# Side-chain changes in an antibody Fv directed at a plant MATH domain

The target is the MATH domain of At3g58340, a MATH domain and coiled-coil domain-containing protein from Arabidopsis thaliana: DKKFCWEIKNFSSLNSERCHSVPVVIGDCKWRLVAFPKGYKADYLSLYLEVADFKSLPSGWRRYVKFRACIVNQLSQELSVQQETQRWFDQNAPGWGFENMLLLTELNAKDGGFLVNGQVMIVAEV

The starting antibody Fv is: VH: QITLKESGPTLVKPTQTLTLTCTFSGFVFDDFEMGISWIRQPPGKALEWLALISLLREDRNNPSLKSRLTVTKDTSKNQVVLTMTNMDPVDTATYYCARVEEYDTLAYWGQGTLVTVSS VL: DIQMTQSPSSLSTSVGDRVTITCRASQGVKKFLAWYQQKPGKAPKLLIYEASKLHSGVASRFSGSGSGTDFTFTISSLQPEDVATYFCQQNLLYPLTFGQGTKLEIK

The predicted pose of the binder on its target:
Amino acid sequence: DKKFCWEIKNFSSLNSERCHSVPVVIGDCKWRLVAFPKGYKADYLSLYLEVADFKSLPSGWRRYVKFRACIVNQLSQELSVQQETQRWFDQNAPGWGFENMLLLTELNAKDGGFLVNGQVMIVAEV
Amino acid sequence: QITLKESGPTLVKPTQTLTLTCTFSGFVFDDFEMGISWIRQPPGKALEWLALISLLREDRNNPSLKSRLTVTKDTSKNQVVLTMTNMDPVDTATYYCARVEEYDTLAYWGQGTLVTVSS
Amino acid sequence: DIQMTQSPSSLSTSVGDRVTITCRASQGVKKFLAWYQQKPGKAPKLLIYEASKLHSGVASRFSGSGSGTDFTFTISSLQPEDVATYFCQQNLLYPLTFGQGTKLEIK
């Protein structure tokens, strides 16, 4: 399993409905996180893992992935929010994740610990 | 040009399983928000949403039919398949597949296929 | 489930007239409301999404407004080809739900 961190700076100033982490090479695939920082339709941060270059992979490709995501509470680690899943990724399912990762009201709460100095911190383990 | 076409049996007996295929062209499953939805319309009645399947998001089925519905996809064939078990005469309807766009908007629809359930 | 109630259920009016159809959701759906046109024997056609945005290729005489629970669909000047049934649909919460429709005819 490999961990990587995504620091989303200037979170409150984001204009995009969707943003991505820089891809990380694990095995022979490029993986990245995709987030909806203002929510998709519900009032939650949505967070997904995807194979960034899935169209360029050979036909019939498959990867079994145990994906754990953590929205870090930067003031108190034990208040961090974590979800995990495991499944096969393939050409019919090159991504998966959590539509309701963390309530936006909790994420954006003043002194709540998730948004500190304009930054939200996400740790993924793949 | 974006097209969708429903295919499968037009007559099904009660208790049988219905399998319908949506074949689409003019687009591919390659974006997060894109998906295919199934919708039905009994003759002279309102539309009823059945299911939504996408590449990167959780599949969704109408709770009232959840145990009877399965939706699968084959991106190499540009196909999505609806399976509905234990058919009953009240399931007689025109069945549509539609391309899903941003925020689950049902933007482009197939022509539909009438499925009649009777003995 | 969010119930969608349309009014009126049918409407008969003249070419050139302004047509207004309303749709009420049983709970707030924000801006996530679409309007469809369906002609007999045909599939629905998307006209308006996100309450007020025209779908590509849709004539400018069609418009929509509203948010929350109360929504309005308008045809500014009715044309003969607009004879159809019109449906609203909310797409905020699953199951996605449709209104029962408004049948529009020309006198």
């Amino acid at each position: 399993d490999k961990k990587f961190c995504w620091e989303i700076k200037n979170f409150s100033s984001l204009n995009s409905e969707r943003c991505h982490s820089v891809p990380v090479v694990i095995g022979d695939c490029k993986w990245r996180l995709v987030a909806f920082p203002k929510g998709y339709k519900a009032d939650y941060l949505s967070l997904y893992l995807e194979v960034a270059d899935f169209k360029s992979l050979p036909s019939g490709w498959r990867r079994y992935v145990k994906f754990r995501a953590c929205i870090v509470n930067q003031l108190s680690q034990e208040l961090s929010v974590q979800q995990e899943t495991q499944r096969w990724f393939d050409q019919n399912a090159p991504g998966w994740g959590f539509e309701n990762m963390l309530l936006l009201t909790e994420l954006n709460a003043k002194d709540g610990g998730f948004l500190v100095n304009g930054q939200v911190m996400i740790v993924a383990e793949v | 040009q974006i097209t969708l076409k429903e295919s499968g049996p037009t007559l099904v007996k009660p208790t049988q399983t219905l399998t319908l295929t949506c074949t689409f062209s003019g687009f591919v499953f390659d974006d997060f928000e894109m998906g295919i939805s199934w919708i039905r319309q009994p003759p002279g009645k309102a539309l009823e949403w059945l299911a939504l399947i996408s590449l990167l998001r959780e599949d969704r089925n109408n709770p009232s039919l959840k145990s009877r519905l399965t939706v699968t996809k084959d991106t190499s064939k540009n196909q999505v398949v609806l399976t509905m078990t234990n058919m009953d005469p009240v399931d007689t309807a025109t069945y549509y597949c539609a391309r899903v766009e941003e925020y689950d908007t049902l933007a482009y629809w197939g022509q539909g296929t009438l499925v009649t359930v009777s003995s | 489930d969010i119930q969608m109630t349309q009014s009126p259920s049918s409407l008969s009016t003249s070419v050139g007239d302004r047509v207004t159809i309303t749709c009420r959701a049983s709970q707030g759906v924000k801006k996530f409301l679409a309007w469809y046109q369906q002609k007999p024997g045909k599939a629905p056609k998307l006209l308006i999404y996100e309450a007020s945005k025209l779908h590509s290729g849709v004539a400018s005489r069609f418009s929509g407004s509203g948010s929350g629970t109360d929504f309005t669909f308008t045809i500014s000047s009715l044309q003969p080809e607009d004879v159809a049934t019109y449906f609203c649909q909310q797409n905020l919460l699953y199951p996605l739900t449709f209104g029962q429709g408004t049948k529009l005819e020309i006198k």

The site spans strand residues, including Phe36, Tyr48 and Glu50, the helical residues Phe54 and Lys55, and loops bearing Glu17, Arg18, Tyr40, Lys41, Asn92 and Pro94. Binder residues are marked VH or VL, unmarked residues belong to the target, and numbering is sequential along each chain. All structures and binding effects are computed rather than measured, and may be mistaken.

## Trial 1: VH Val58 and VL Tyr30

With valine in place of VH Glu58 and tyrosine in place of VL Lys30, the design scores far below the start. Originally, VH Glu58 rests against Trp96, while VL Lys30 pairs with Asp43 and hydrogen-bonds to the Lys41 backbone. Losing that charge pair may matter, but the variant cannot be placed reliably on the target.

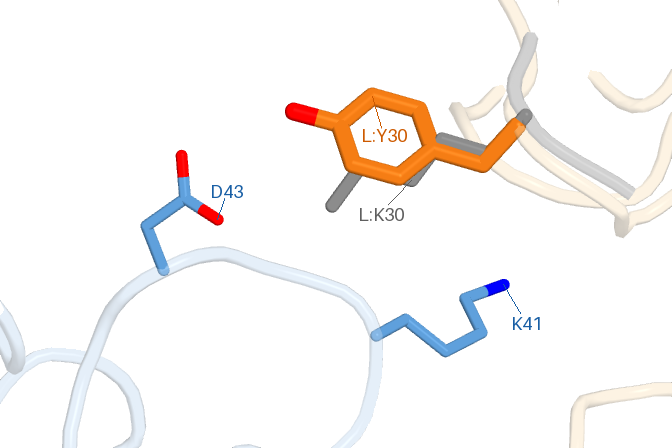
Tyrosine (orange) in place of VL Lys30 (gray), with the target's Lys41 and Asp43 (blue). Dashes in these pictures mark polar contacts in a single prediction; the discussion ignores those that don't recur across predictions.

## Trial 2: VH Met56 and Lys102

Methionine in place of VH Leu56 and lysine in place of VH Glu102 give a far better predicted binder. In CDR-H2, the flexible methionine still touches Gly95 and exchanges Pro94 for Glu50. In CDR-H3, a glutamate that only grazed Tyr40 gives way to a salt bridge with Glu17. Either change could account for the gain, and both are carried forward.

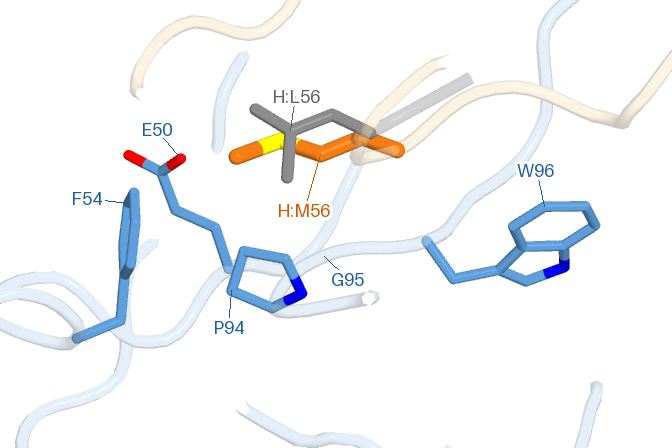
Methionine in place of VH Leu56, near Glu50, Pro94 and Gly95.

## Trial 3: VH Ile32, Asn54 and Thr100, and VL Tyr32

This trial puts isoleucine in place of VH Phe32, asparagine in place of VH Ser54, threonine in place of VH Val100 and tyrosine in place of VL Phe32. Predicted affinity is higher, and all four are kept.

The smaller isoleucine in CDR-H1 stays against Phe36 and Tyr48 but trades Tyr40 for Arg18. Its neighbour VH Glu33 gains contact with Phe36 and loses a hydrogen bond to Tyr40, suggesting that the loop resettles. VL position 32 still lies against Lys41, and the other two positions make no lasting contact before or after.

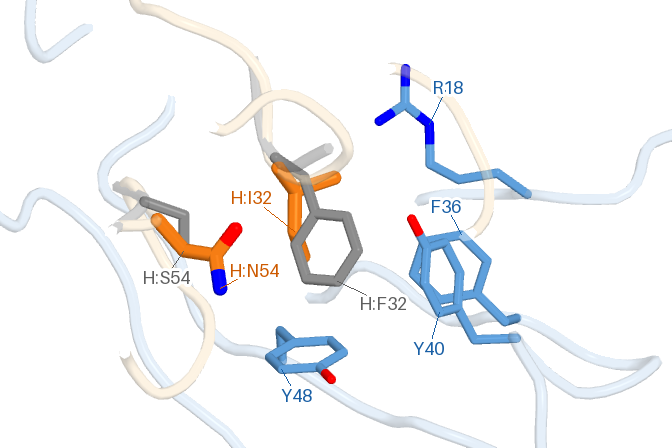
Isoleucine in place of VH Phe32 and asparagine in place of VH Ser54, with Arg18, Phe36, Tyr40 and Tyr48.

## Trial 4: VH Glu30, Asp33, Met55 and Glu104

With glutamate in place of both VH Asp30 and VH Asp104, aspartate in place of VH Glu33 and methionine in place of VH Leu55, the design scores far below the best design so far. All three acids keep their salt bridges, and the methionine adds Phe54. However, the shortened VH Asp33 leaves Phe36, VH Asp31 and VH Ile32 lose Arg18, and VL Glu50 approaches the like-charged Glu17. Conserving charge does not appear to conserve the fit.

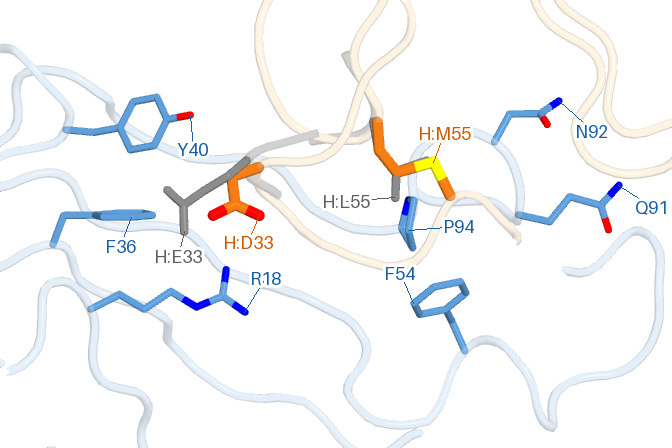
Methionine in place of VH Leu55 and aspartate in place of VH Glu33, with Arg18, Phe36, Phe54 and Pro94.

## Trial 5: VH Asp32 and Leu57

Aspartate in place of VH Ile32 and leucine in place of VH Arg57 are expected to make a much weaker binder. The original pair covers Phe36, Tyr40 and Tyr48. Burying a carboxylate among these rings is probably costly, though no dependable model of the new complex emerges.

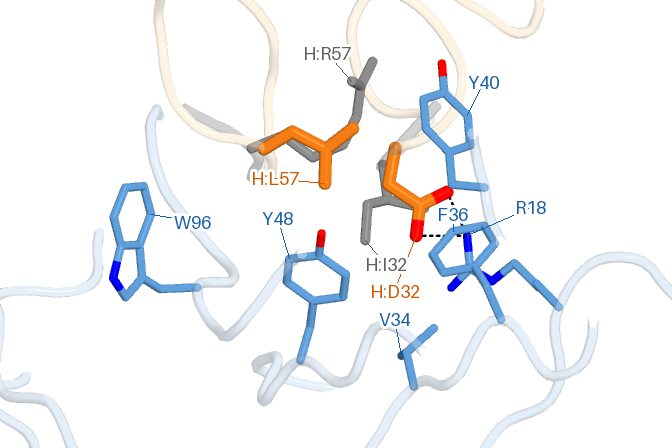
Aspartate in place of VH Ile32 and leucine in place of VH Arg57, with Phe36, Tyr40 and Tyr48.

## Trial 6: VH Trp31 and VL Tyr30

With tryptophan in place of VH Asp31 and tyrosine in place of VL Lys30, predicted affinity is far lower. Neutral rings cannot reproduce the former salt bridges to Arg18 and Asp43, a plausible cause, but the new arrangement is too uncertain to interpret.

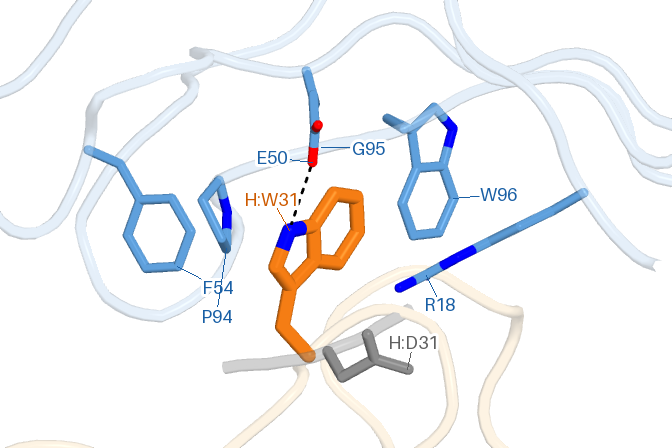
Tryptophan in place of VH Asp31, with Arg18, Glu50 and Phe54.

## Trial 7: VH Ile55 and Met57

Isoleucine in place of VH Leu55 and methionine in place of VH Arg57 leave the score about level, and neither is adopted. The isoleucine keeps Pro94 but loses Asn92. The methionine retains the arginine's contacts with Tyr40 and Tyr48 and adds Phe36, so a long, flexible chain may matter more here than charge.

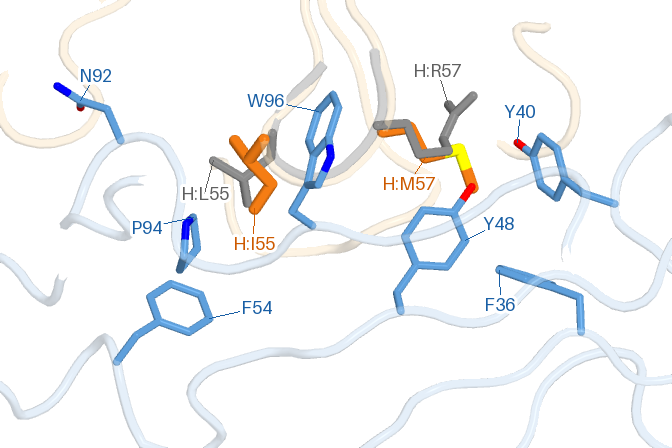
Isoleucine in place of VH Leu55 and methionine in place of VH Arg57, with Tyr40, Tyr48 and Pro94.

## Trial 8: VH Ile30, Trp33, Leu56 and Tyr101

Here VH carries isoleucine in place of its Asp30, tryptophan in place of its Glu33, leucine in place of its Met56 and tyrosine in place of its Glu101. The result is far inferior by the score.

Salt bridges to Lys55 and Arg18 disappear with the first two acids. The tryptophan occupies Arg18, Phe36 and Tyr48, apparently displacing VH Ile32. The leucine exchanges Glu50 and Pro94 for Tyr48, and VH position 101 hardly engages the target in either form.

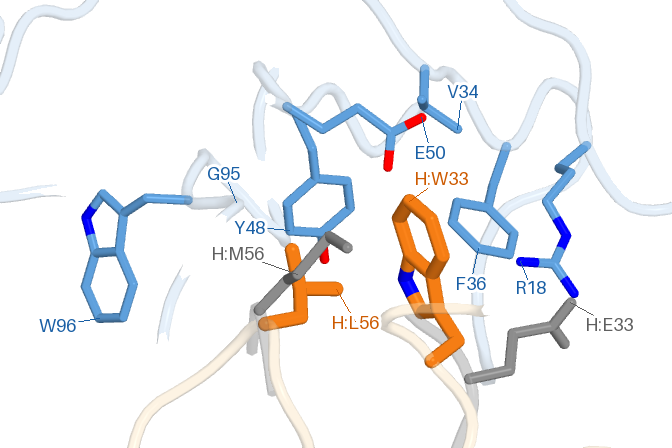
Leucine in place of VH Met56 and tryptophan in place of VH Glu33, with Arg18, Phe36, Tyr48 and Gly95.

## Trial 9: VH Asp33 and Pro58, VL Val33 and Phe94

Aspartate in place of VH Glu33, proline in place of VH Glu58, valine in place of VL Leu33 and phenylalanine in place of VL Tyr94 yield a poorer predicted binder. The aspartate keeps Arg18 and hydrogen-bonds to Tyr40, but gives up packing against Phe36 and Tyr40. That loss may outweigh the proline's closer contact with Trp96 and Glu99. Both VL positions remain marginal to the interface.

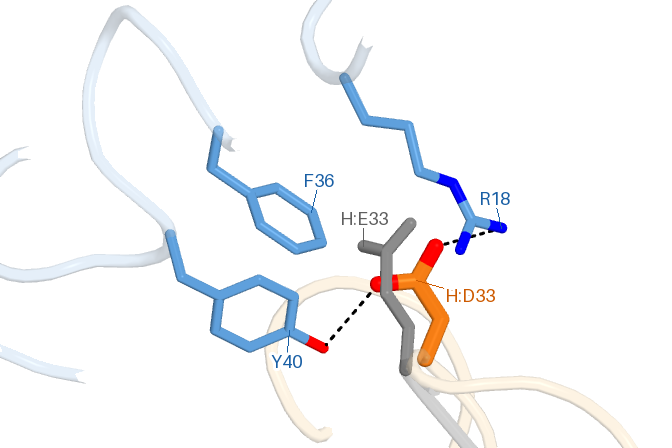
Aspartate in place of VH Glu33, with Arg18, Phe36 and Tyr40.

## Trial 10: VH Asp33 and Arg56

Combining aspartate in place of VH Glu33 with arginine in place of VH Met56 gives much lower predicted affinity. The aspartate again loses its aromatic packing. The arginine pairs with Glu50, but leaves Pro94 and comes near the target's Arg32, where repulsion could offset the new salt bridge.

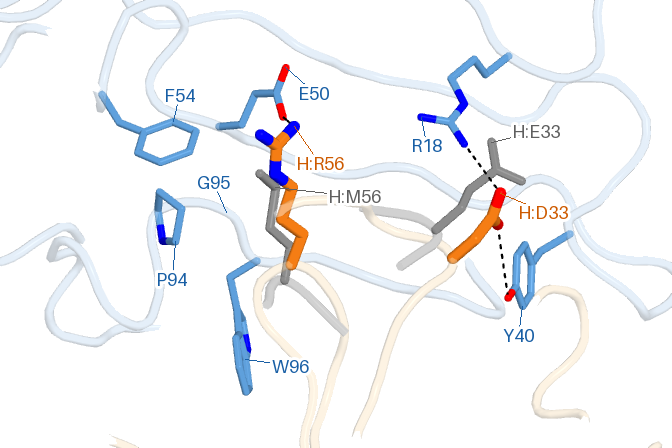
Arginine in place of VH Met56 and aspartate in place of VH Glu33, with Arg18, Tyr40 and Glu50.

## Trial 11: VL Asp94

Aspartate in place of VL Tyr94 leaves predicted affinity essentially unchanged and is not retained. The CDR-L3 tyrosine only brushes Lys41, and the aspartate finds no stable partner, consistent with a peripheral position.

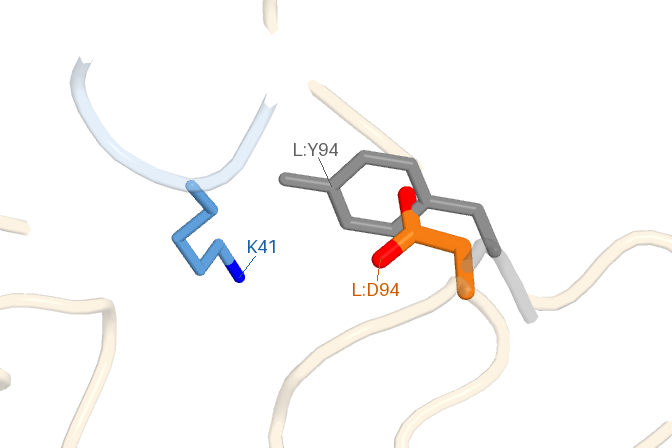
Aspartate in place of VL Tyr94, with Lys41.

## Trial 12: VL Phe32

With phenylalanine in place of VL Tyr32, the design scores on a par with the best design so far, which stands. Either CDR-L1 ring lies against Lys41, so the hydroxyl seems dispensable.

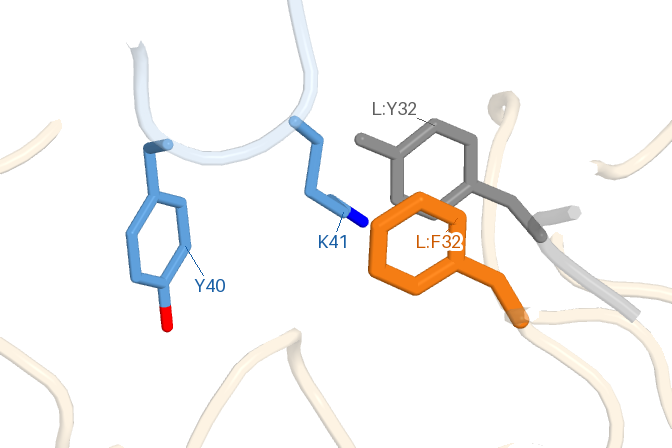
Phenylalanine in place of VL Tyr32, with Tyr40 and Lys41.

## Trial 13: VL Glu32

Glutamate in place of VL Tyr32 is expected to give a weaker binder. Although an acid might seem a natural partner for Lys41, it makes no persistent contact, and the ring's packing is lost. This position seems to favor an aromatic surface against the lysine's aliphatic chain.

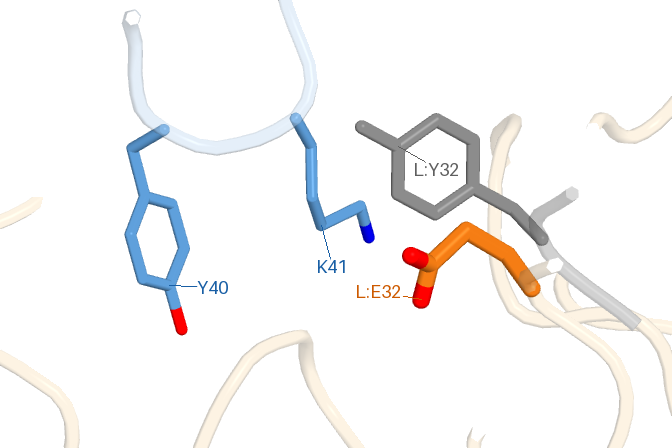
Glutamate in place of VL Tyr32, with Tyr40 and Lys41.

## Trial 14: VH Tyr57

Tyrosine in place of VH Arg57 scores far below the best design so far. The ring abandons Tyr40 and Tyr48 for Trp96, while VH Ile32 slips off Arg18 and Phe36. A rigid ring apparently cannot follow the path taken by arginine or methionine.

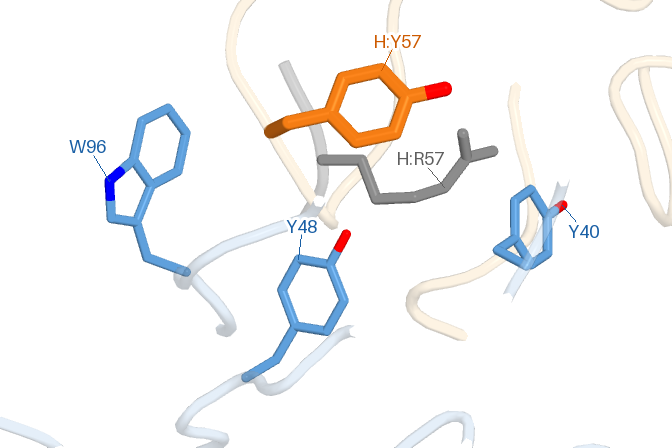
Tyrosine in place of VH Arg57, with Tyr40, Tyr48 and Trp96.

## Trial 15: VH Ile106

Isoleucine in place of VH Leu106 is superior by the score, and this variant becomes the best design so far. Neither residue steadily touches the target, so contacts do not explain the gain. An indirect effect on the shape of CDR-H3 is possible.

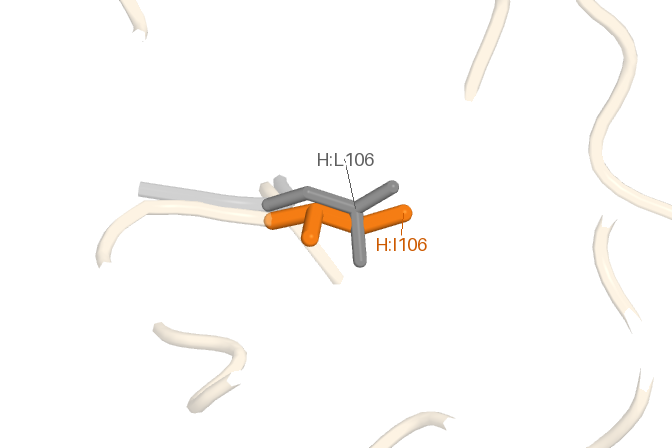
Isoleucine in place of VH Leu106, with no target residue close enough to draw.

## Trial 16: VH Tyr30 and Tyr102

Tyrosine in place of both VH Asp30 and VH Lys102 makes a much poorer predicted binder. VH Tyr30 keeps Phe54, and VH Tyr102 hydrogen-bonds to Glu17 and meets Phe36 and Tyr40. The salt bridges to Lys55 and Glu17 are gone, however, and the added contacts seem not to compensate.

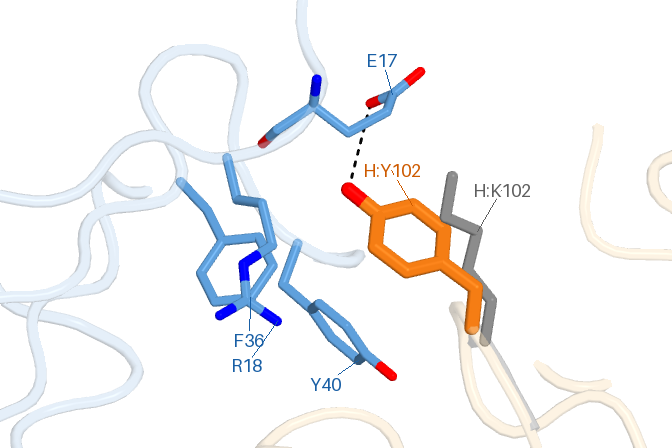
Tyrosine in place of VH Lys102, with Glu17, Phe36 and Tyr40.

## Trial 17: VH His56

With histidine in place of VH Met56, predicted affinity is slightly lower. The histidine stays against Glu50 and Gly95 and adds a hydrogen bond to Glu50, but lacks the contacts that methionine now makes with Phe54 and Pro94. The polar gain may nearly balance the lost nonpolar packing.

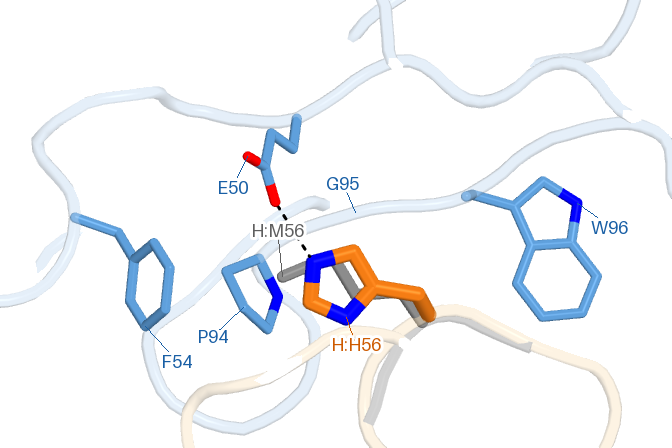
Histidine in place of VH Met56, with Glu50, Phe54, Pro94 and Gly95.

## Trial 18: VH Ser28, Asp33 and Arg56, and VL Phe32

Serine in place of VH Val28, aspartate in place of VH Glu33, arginine in place of VH Met56 and phenylalanine in place of VL Tyr32 are together far inferior by the score. The serine gains a hydrogen bond to Lys55, and the phenylalanine keeps Lys41. The aspartate loses Phe36, while the arginine pairs with Glu50 but loses Phe54 and Pro94. This pair, shared with trial 10, is the likeliest cause.

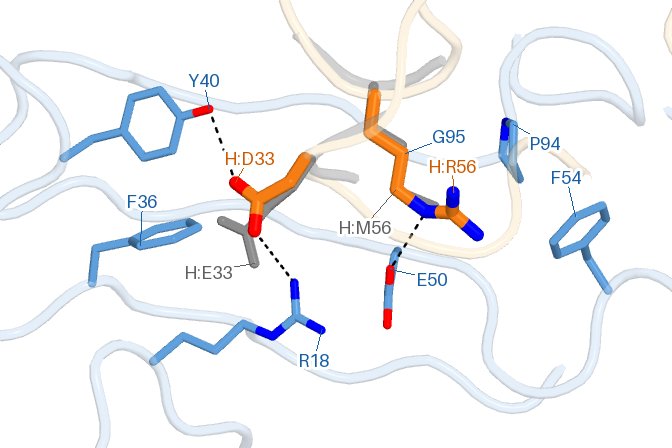
Arginine in place of VH Met56 and aspartate in place of VH Glu33, with Arg18, Phe36, Glu50 and Pro94.

## Trial 19: VH Leu34

Leucine in place of VH Met34 makes no appreciable difference to the score and is not adopted. Both are hydrophobic, and neither makes sustained contact with the target from this CDR-H1 position.

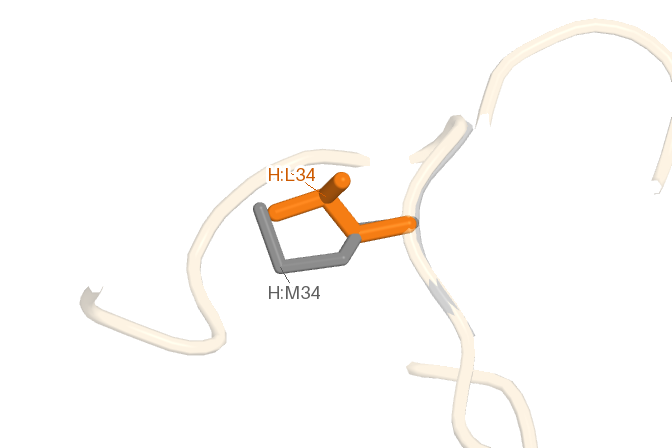
Leucine in place of VH Met34, with no target residue near enough to show.

## The final design and the preferences of the site

The best design overall comes from trial 15 and is expected to be a far stronger binder than the start. It carries Ile32, Asn54, Met56, Thr100, Lys102 and Ile106 in VH, and Tyr32 in VL.

Its sequence is: VH: QITLKESGPTLVKPTQTLTLTCTFSGFVFDDIEMGISWIRQPPGKALEWLALINLMREDRNNPSLKSRLTVTKDTSKNQVVLTMTNMDPVDTATYYCARTEKYDTIAYWGQGTLVTVSS VL: DIQMTQSPSSLSTSVGDRVTITCRASQGVKKYLAWYQQKPGKAPKLLIYEASKLHSGVASRFSGSGSGTDFTFTISSLQPEDVATYFCQQNLLYPLTFGQGTKLEIK

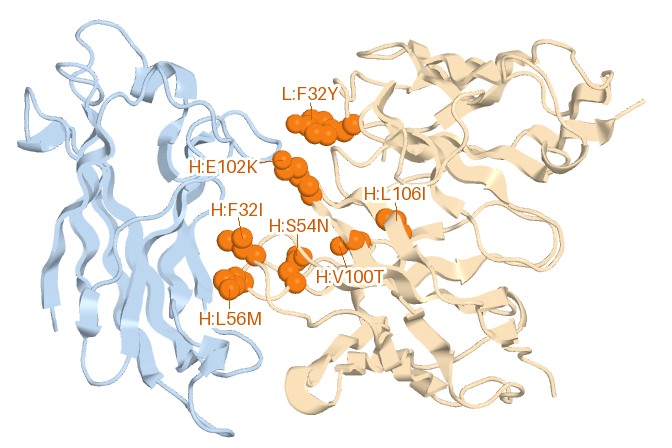
The final complex, with the target pale blue, the binder pale orange and side chains that differ from the start as orange spheres.

The predictions favor complementary charges around a closely packed aromatic patch. Acids at VH 30, 31, 33 and 104 meet Lys55, Arg18 and Lys41, while VH Lys102, VH Arg60 and VL Lys30 pair with Glu17, Glu99 and Asp43, respectively. At VH 33, glutamate seems preferable because it both pairs with Arg18 and reaches Phe36, although its alternatives appear only alongside other changes.

For packing, the models favor a hydrophobic residue such as isoleucine at VH 32, methionine at VH 56, a long flexible chain at VH 57 and an aromatic ring at VL 32, with isoleucine at VH 106 away from the contacts. VH Tyr103 against Tyr40 and Lys41, and the framework residues VH Lys73 and VH Thr75 at Asn92, also carry the interface but remain untested.

The predictions argue against trading salt bridges for bulky neutral residues, placing an acid at position 32 of either binder chain, putting tyrosine at VH 57, or combining VH Asp33 with VH Arg56.